Client: Which surface of Steinernema dynein light chain does this antibody Fv cover?

Target: MADAHMSIVKSTLTPTQKSFAIQCASESLEMYANNKSQLYKRIAREFNDKFGSGWQCCSDSDVECDEAICLKMDSTNIVIFKRKK

Starting design: VH: QVQLVESGAEVKKPGSSVKVSCKASGGSSSIFTASWVRQAPGQGPEWMGGIIPILDEIKYAPKFQGRVTITADDFAGTVYMELSSLRSEDTAMYYCAKAAWFESTIILYVWGKGTTVTVSS VL: QSVLTQPPSVSAAPGQKVTISCSGSSSNIGSRYVSWYQQLPGTAPKLLIYDNDDRPSGIPDRFSGSKSGTSATLGITGLQTGDEADYYCGTSDSSLGNSAVFGGGTKLTVL

Computed backbone of the complex, before any changes:
């Protein structure tokens, strides 16, 4: 079994937020395996629900932001972030 | 593939307690957000409660508040449901489920096979 | 009594379409997302539709969902005999601390 390998490229999140980001990404991949646009929208919605407004999610690991986590699950980039103000 | 395996069927006497376990396997996620749901013969499902272990959040349906306890063991990847003061109307199929809790809605996206709890004298 | 009301049964011939309604209130369907679950005889429920109209991976597009006001609808086209099952709507209810709630179920018979 490969644990779907999750690597963290960059993170400024709290330990709780980091753990939730990993779980949320994994859950959303189970539901949206073949619909990436819905995948990112779902992750952002879940993060905003738990940690307050302003979170976004995309595949672009080069966003400028104040708070972020960049995950790579297999070949899928998942970046959860708040944009720089 | 994600699989949920509940502990085996139980026959219990009124007034006793039952504790059912549920373990997720497969994939990279060993700990998960869970719900417990029961279904009496010929009836619809009835949500009992759930837990978000990572956030230390637990929620119980008002009907079961005070009789149900839901816990998790993060290292074992196992969630538990204990129902106390059993009565004959607690005879049902008991399911664990992977859940998503967000925007004030609970979605049960993976269900276990269920386990029977029978309460009889 | 379920807080969500469904017709007890529906039926149609193979290849046809049915709809299953689910009626709730402002504390549930009116303000929360709706899911639909299929329970084949002798099996656990399975998620068919979530977030009102989204399908999880593996659910064919002949299953569809919609929501209007305090009511939701499951649509099934191209009916097959394997679709005979009980169908439940589900959501959360603010008056119950956002507990999940289910309809009483609708038995689909394919004639």
């Amino acid at each position: 079994m490969a644990d779907a390998h999750m690597s963290i490229v960059k993170s400024t999140l709290t330990p709780t937020q980091k753990s939730f980001a990993i779980q949320c990404a994994s859950e959303s991949l189970e539901m949206y395996a073949n619909n990436k646009s819905q995948l990112y929208k779902r992750i952002a919605r879940e993060f905003n629900d738990k940690f307050g407004s302003g979170w976004q999610c995309c595949s672009d690991s080069d966003v400028e932001c104040d708070e972020a986590i960049c995950l790579k699950m297999d070949s899928t980039n998942i970046v959860i972030f708040k944009r720089k103000k | 593939q994600v699989q949920l395996v509940e502990s085996g069927a139980e026959v219990k006497k009124p007034g006793s307690s039952v504790k059912v376990s549920c373990k997720a396997s497969g994939g990279s996620s060993s700990i998960f957000t869970a719900s417990w749901v029961r279904q009496a013969p010929g009836q619809g499902p009835e949500w009992m409660g759930g837990i978000i272990p990572i956030l230390d959040e637990i929620k119980y349906a008002p009907k079961f508040q005070g009789r149900v306890t839901i816990t998790a063991d993060d290292f074992a990847g196992t969630v538990y449901m204990e129902l106390s003061s059993l009565r004959s109307e607690d005879t049902a199929m008991y399911y664990c489920a992977k859940a998503a809790w967000f925007e004030s809605t609970i979605i049960l996206y993976v269900w276990g096979k269920g386990t029977t709890v029978t309460v009889s004298s | 009594q379920s807080v969500l009301t469904q017709p007890p049964s529906v039926s149609a011939a193979p290849g046809q379409k049915v709809t299953i309604s689910c009626s709730g209130s402002s504390s549930n369907i009116g303000s929360r997302y709706v899911s639909w679950y299929q329970q084949l005889p002798g099996t656990a429920p399975k998620l068919l539709i979530y977030d009102n109209d989204d399908r999880p991976s593996g659910i064919p597009d002949r299953f569809s969902g919609s929501k209007s006001g305090t009511s939701a609808t499951l649509g099934i086209t191209g009916l097959q005999t394997g679709d005979e099952a009980d169908y439940y709507c589900g959501t959360s209810d603010s008056s119950l601390g956002n507990s999940a709630v289910f309809g009483g179920g609708t038995k689909l018979t394919v004639l």

Consultant: A mostly helical face, running from Phe20 and Gln23 past Glu30 and Met31 to Arg45 and Lys50. Numbering is sequential along each chain; antibody residues are marked heavy or light, and the rest are the target's. Every structure and effect here is computed, with nothing measured in a lab.

Client: What about heavy Ser28 to Trp, Phe102 to Lys and Ser104 to Arg, with light Asp51 to Glu?

Consultant: Heavy Phe102 rests on Arg42, Arg45 and Glu46, light Asp51 pairs with Arg42, and the serines contribute little. Predicted affinity falls sharply, with no reliable pose. Added positive charge near those arginines may be responsible.

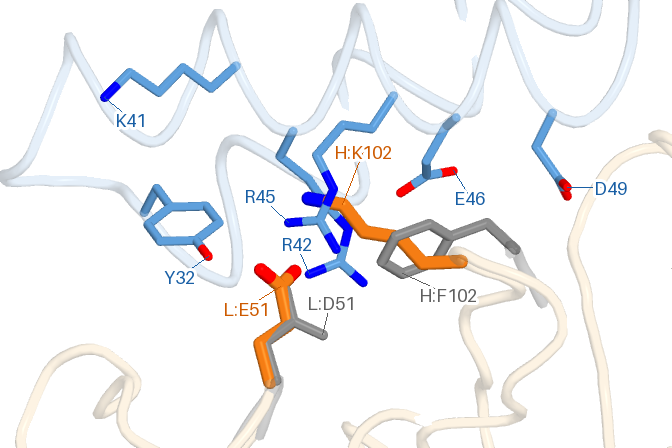
Heavy Phe102 to Lys and light Asp51 to Glu, overlaid on the earlier pose near Arg42 and Arg45 (old side chains gray, new orange, target blue). The close-ups each come from a single predicted structure, whose polar contacts are dashed; the discussion ignores those that don't recur across predictions.

Client: Heavy Ile31 to Leu, Ile54 to Val, Trp101 to Gly and Thr105 to Asp?

Consultant: Heavy Ile54 covers Ser19, Phe20 and Gln23; the others make little or no contact. Predicted affinity rises, making this the working design. The pose shifts, heavy Val54 keeps Ser19 and Gln23, and heavy Gly101's backbone bonds to Glu46. Less bulk may allow better seating.

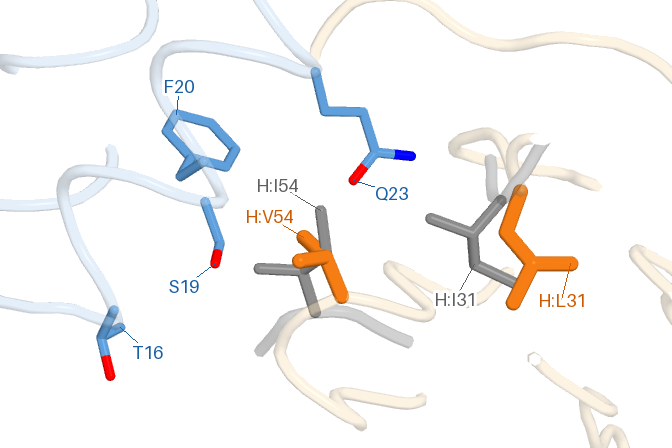
Heavy Ile54 to Val and Ile31 to Leu, near Ser19, Phe20 and Gln23.

Client: Heavy Leu55 to Tyr alone?

Consultant: The leucine lies against Phe20 and Lys50. This replacement is predicted to be harmful. Tyrosine reaches Thr16, Ser19 and Phe20 but leaves Lys50, and heavy Gly101 loses Glu46. The ring probably displaces its neighbours.

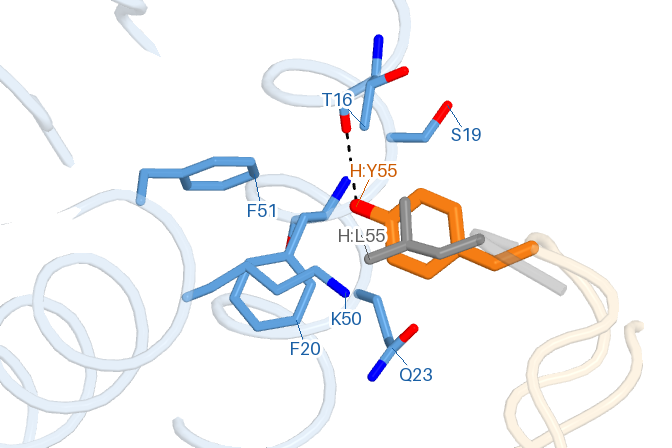
Heavy Leu55 to Tyr, with Thr16, Phe20 and Lys50.

Client: Heavy Gly101 to Ser, Glu103 to Asp and Ile107 to Arg, plus light Ser57 to Asp?

Consultant: In order, these touch Glu46, Asp49 and Lys50, Met31, and marginally Asn34. Predicted affinity decreases. The Glu46 bond disappears, and heavy Arg107 approaches Arg42 and Arg45, suggesting repulsion.

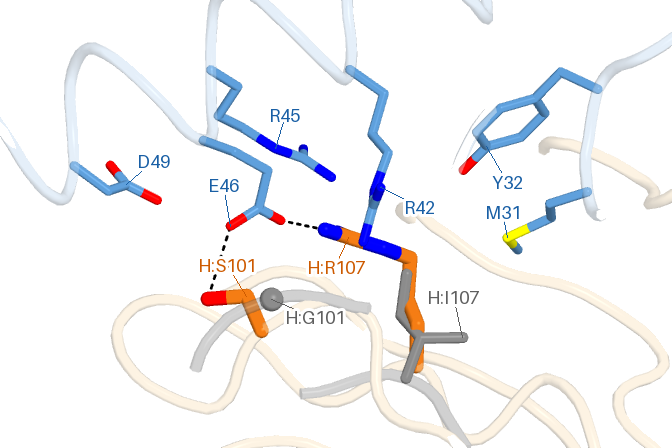
Heavy Ile107 to Arg and Gly101 to Ser, near Met31, Arg42 and Arg45.

Client: Heavy Leu31 to Arg, Glu57 to Tyr, Gly101 to Ala and Tyr109 to Phe?

Consultant: They respectively graze Gln23, pair with Lys50, bond to Glu46, and contact Glu30 and Met31. The mutant is expected to reduce affinity greatly, and its placement is uncertain. Removing a salt-bridging carboxylate and the hydroxyl that likely binds Glu30 could explain it.

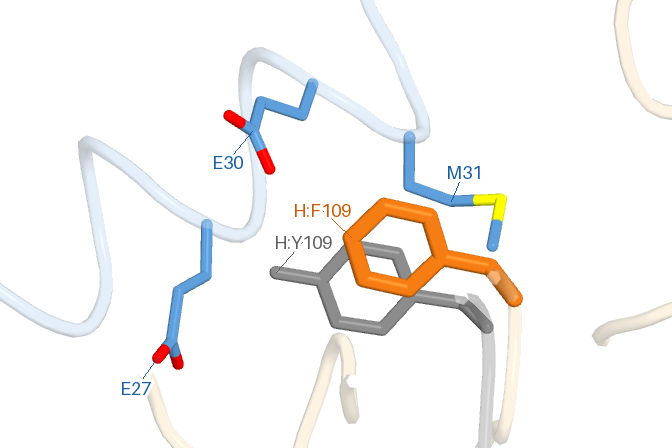
Heavy Tyr109 to Phe, beside Glu27, Glu30 and Met31.

Client: Heavy Ile52 to Tyr, Val54 to Phe and Lys98 to His, with light Asp51 to Trp?

Consultant: The first two cover Phe20, Ser19 and Gln23; heavy Lys98 pairs with Glu30, light Asp51 with Arg42 and Arg45. Predicted affinity falls. The rings find contacts in a shifted pose, but apparently cannot make up for the lost salt bridges.

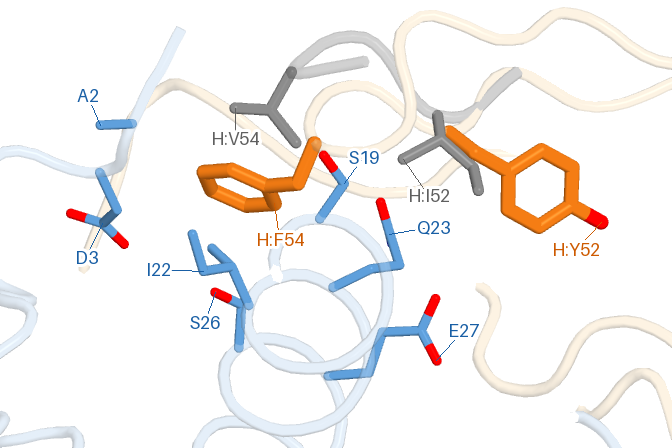
Heavy Val54 to Phe and Ile52 to Tyr near Gln23, with the old binder overlaid on the new pose.

Client: Heavy Phe32 to Pro, Leu55 to Ala and Ile107 to Ala, plus light Asp54 to Glu?

Consultant: Heavy Leu55 contacts Phe20 and Lys50, and heavy Ile107 contacts Met31; the others only skim the target. Together they are predicted to be harmful. Light Glu54 gains Asn35 and Gln38, but heavy Ala55 reaches nothing, plausibly the main cost.

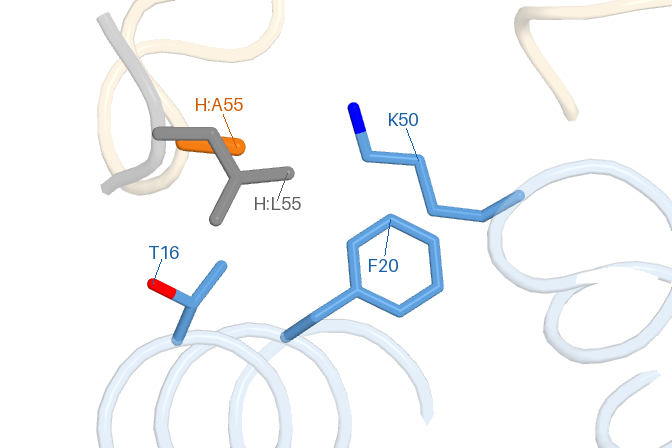
Heavy Leu55 to Ala, facing Phe20 and Lys50.

Client: Heavy Leu31 to Ile, Gly101 to Trp and Asp105 to Thr, with light Ser94 to Gly?

Consultant: Only heavy Gly101 has a firm contact, with Glu46. The mutant is predicted to be harmless, though no gain, and is not kept. The pose shifts and heavy Phe102 regains Arg42 and Arg45. Since three earlier replacements are undone, the retained heavy Val54 may underlie that earlier improvement.

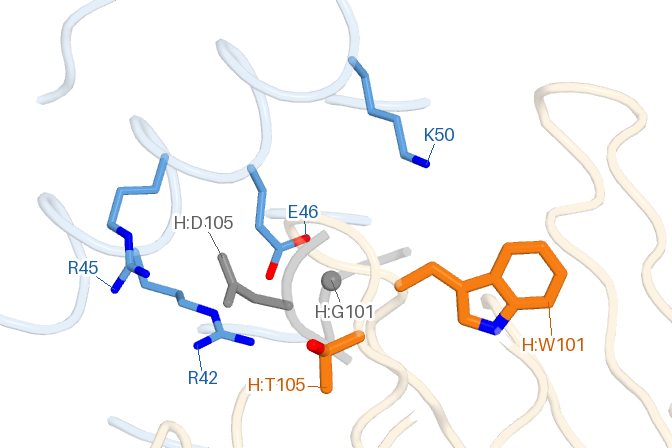
Heavy Gly101 to Trp and Asp105 to Thr, near Arg42, Arg45 and Glu46.

Client: Just heavy Asp105 to Ser?

Consultant: The aspartate brushes Arg42 and Arg45. Predicted affinity increases, and this becomes the working design. Serine hydrogen-bonds to Arg45, which neither Asp nor Thr does, so a small, unbranched hydroxyl side chain seems to fit.

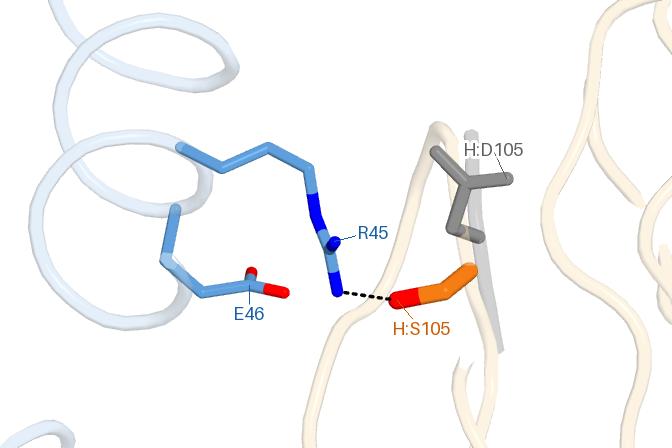
Heavy Asp105 to Ser, with Arg45 and Glu46.

Client: Heavy Val54 to Phe by itself?

Consultant: Valine now sits on Ser19 and Phe20. Predicted affinity falls steeply. The ring only grazes Gln23, while heavy Ile52 loses Phe20 and heavy Leu55 loses Lys50. Its bulk probably unseats the loop.

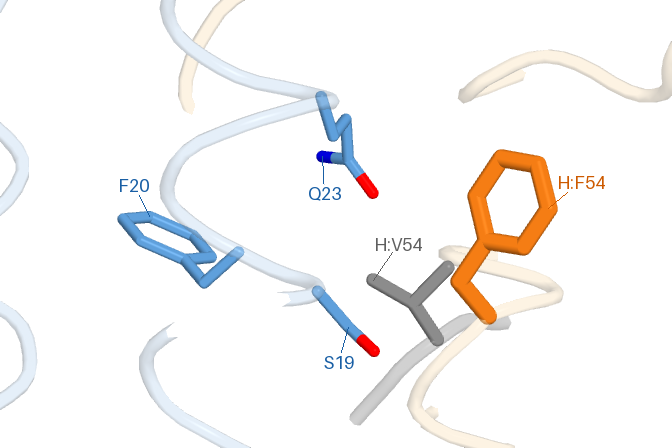
Heavy Val54 to Phe, by Ser19, Phe20 and Gln23.

Client: Heavy Ile107 to Gly?

Consultant: The isoleucine touches Met31. Predicted affinity holds steady, and the working design stands. Glycine makes no lasting contact, so this packing appears dispensable, perhaps offset by gains elsewhere.

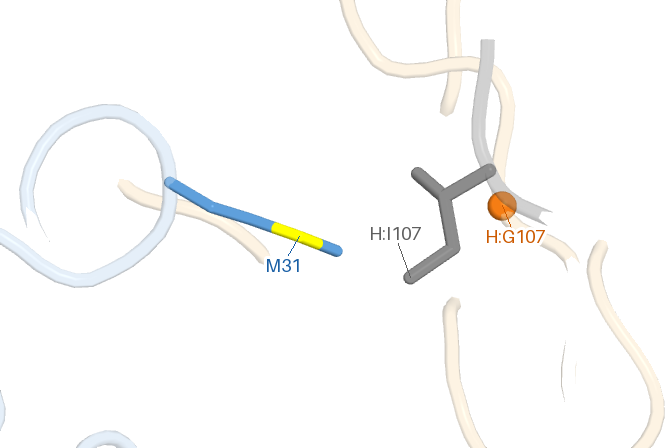
Heavy Ile107 to Gly, next to Met31.

Client: Heavy Ala100 to Arg, Ser104 to Arg and Tyr109 to Lys, with light Tyr33 to Phe?

Consultant: Heavy Ala100 and Tyr109 share Met31, the tyrosine also touching Glu27 and Glu30. Heavy Ser104 bonds to Asp49, and light Tyr33 leans on Arg45. This is predicted to be very harmful, leaving no dependable pose. Charged side chains may suit Met31 poorly.

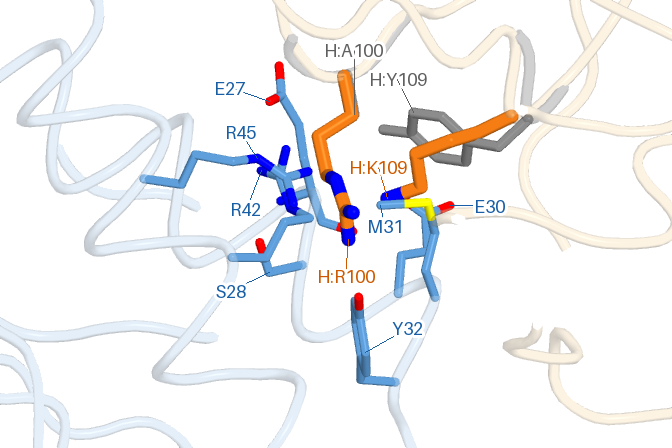
Heavy Tyr109 to Lys and Ala100 to Arg, overlaid on the earlier pose near Glu30 and Met31.

Client: Heavy Ile52 to Phe, Ser104 to Asp and Tyr109 to Phe, plus light Tyr33 to His?

Consultant: Their partners include Phe20, Asp49, Glu30 and Arg45, respectively. Predicted affinity decreases drastically, and no pose is trustworthy. Heavy Asp104 might repel Asp49, and heavy Phe109 lacks a hydroxyl for Glu30.

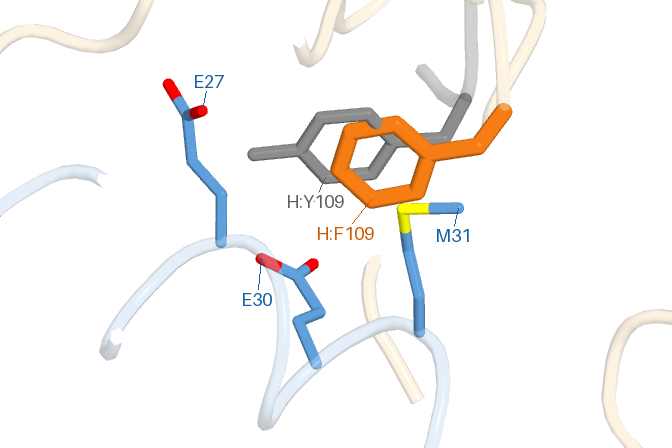
Heavy Tyr109 to Phe, facing Glu27, Glu30 and Met31.

Client: Heavy Ile58 to Thr, Ala100 to Tyr, Glu103 to Tyr and Ser104 to Arg?

Consultant: Heavy Ile58 is free of the target; the others respectively touch Met31, pair with Lys50 and bond to Asp49. The set is expected to enhance affinity and becomes the working design. Heavy Tyr100 spans Glu27, Glu30 and Met31, hydrogen-bonding to Glu30; heavy Tyr103 lies on Asp49 and Lys50; heavy Arg104 salt-bridges Asp49. Together these probably outweigh lost salt bridges to Glu30 and Lys50. Heavy Arg104 also appears in two much poorer mutants, so context matters.

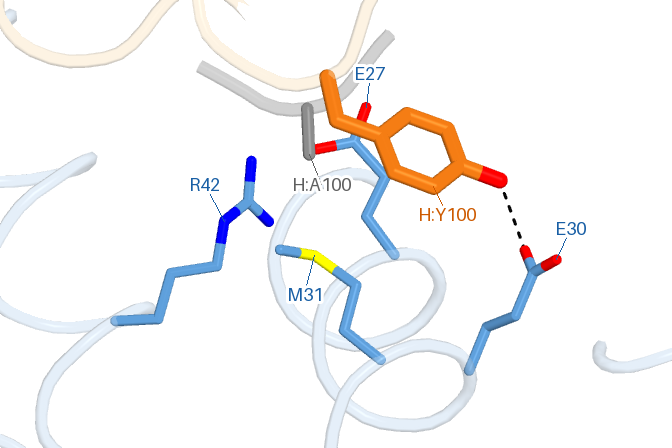
Heavy Ala100 to Tyr, with Glu27, Glu30 and Met31.

Client: Heavy Tyr100 to Ile, Gly101 to Arg and Tyr103 to Phe, with light Asp51 to Tyr?

Consultant: The tyrosines hold the patches just described, heavy Gly101 lies near Arg42, and light Asp51 pairs with Arg45. Predicted affinity falls dramatically, without a credible pose. Losing polar anchors while adding charge near Arg42 may be why.

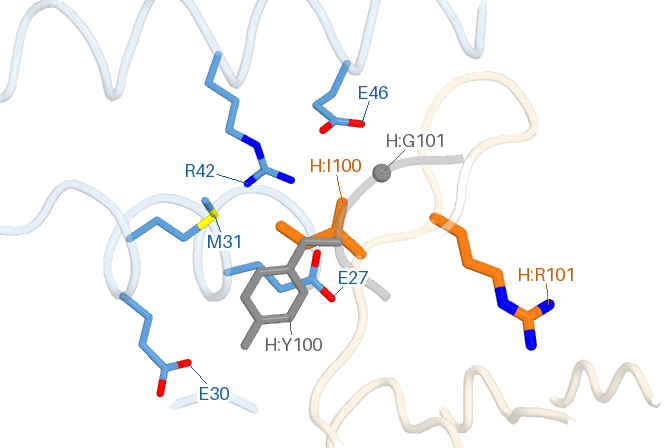
Heavy Tyr100 to Ile and Gly101 to Arg, near Glu30, Met31 and Arg42.

Client: Heavy Gly101 to Ser and Tyr109 to Trp, with light Tyr33 to Trp and Asp51 to Asn?

Consultant: Heavy Gly101 skims Glu27, Arg42 and Glu46, heavy Tyr109 touches Met31, and both light residues engage Arg45. This is expected to reduce affinity. Heavy Ser101 bonds to Arg42 and Glu46, and heavy Trp109 to Glu30. However, Arg45 loses its salt bridge and sits close to heavy Arg104, a likely penalty.

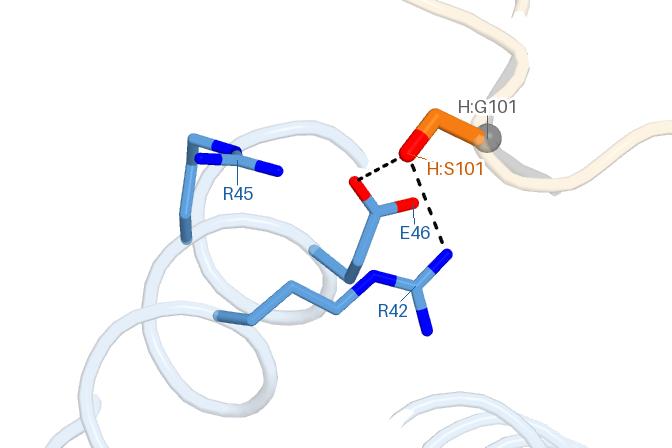
Heavy Gly101 to Ser, among Arg42, Arg45 and Glu46.

Client: Which design comes out best?

Consultant: The one carrying heavy Leu31, Val54, Thr58, Tyr100, Gly101, Tyr103, Arg104 and Ser105, with the light chain unchanged. Its predicted affinity is far above the start's.

Final design: VH: QVQLVESGAEVKKPGSSVKVSCKASGGSSSLFTASWVRQAPGQGPEWMGGIIPVLDETKYAPKFQGRVTITADDFAGTVYMELSSLRSEDTAMYYCAKAYGFYRSIILYVWGKGTTVTVSS VL: QSVLTQPPSVSAAPGQKVTISCSGSSSNIGSRYVSWYQQLPGTAPKLLIYDNDDRPSGIPDRFSGSKSGTSATLGITGLQTGDEADYYCGTSDSSLGNSAVFGGGTKLTVL

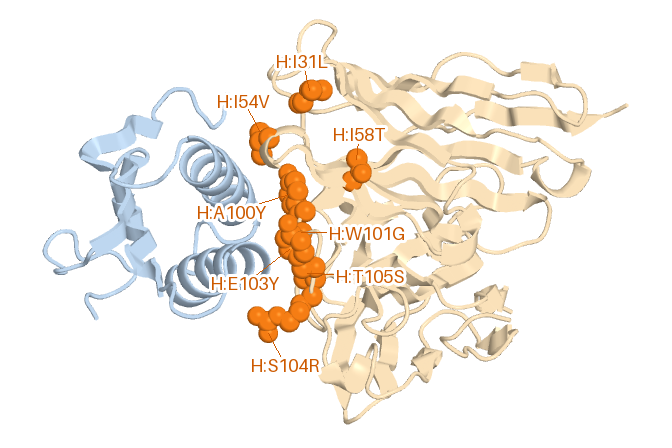
The final complex, target pale blue and binder pale orange, with changed side chains as orange spheres.

Client: So what does this target want?

Consultant: The predictions favor aliphatic side chains around Phe20: heavy Ile52, Val54 and Leu55. Glu30, Met31 and Tyr32 suit rings with hydroxyls, supplied by heavy Tyr100 and Tyr109 and light Tyr50. Heavy Tyr103 and Arg104 cover Asp49, the acids heavy Glu57 and light Asp51 meet Lys50 and Arg45, and a small serine suits heavy 105.

The clearest things to avoid are aromatic rings at heavy 54 or 55. Evidence from combined replacements, which is less certain, also argues against removing those acids or hydroxyls, or placing positive charge near Arg42 and Arg45 without an acidic partner.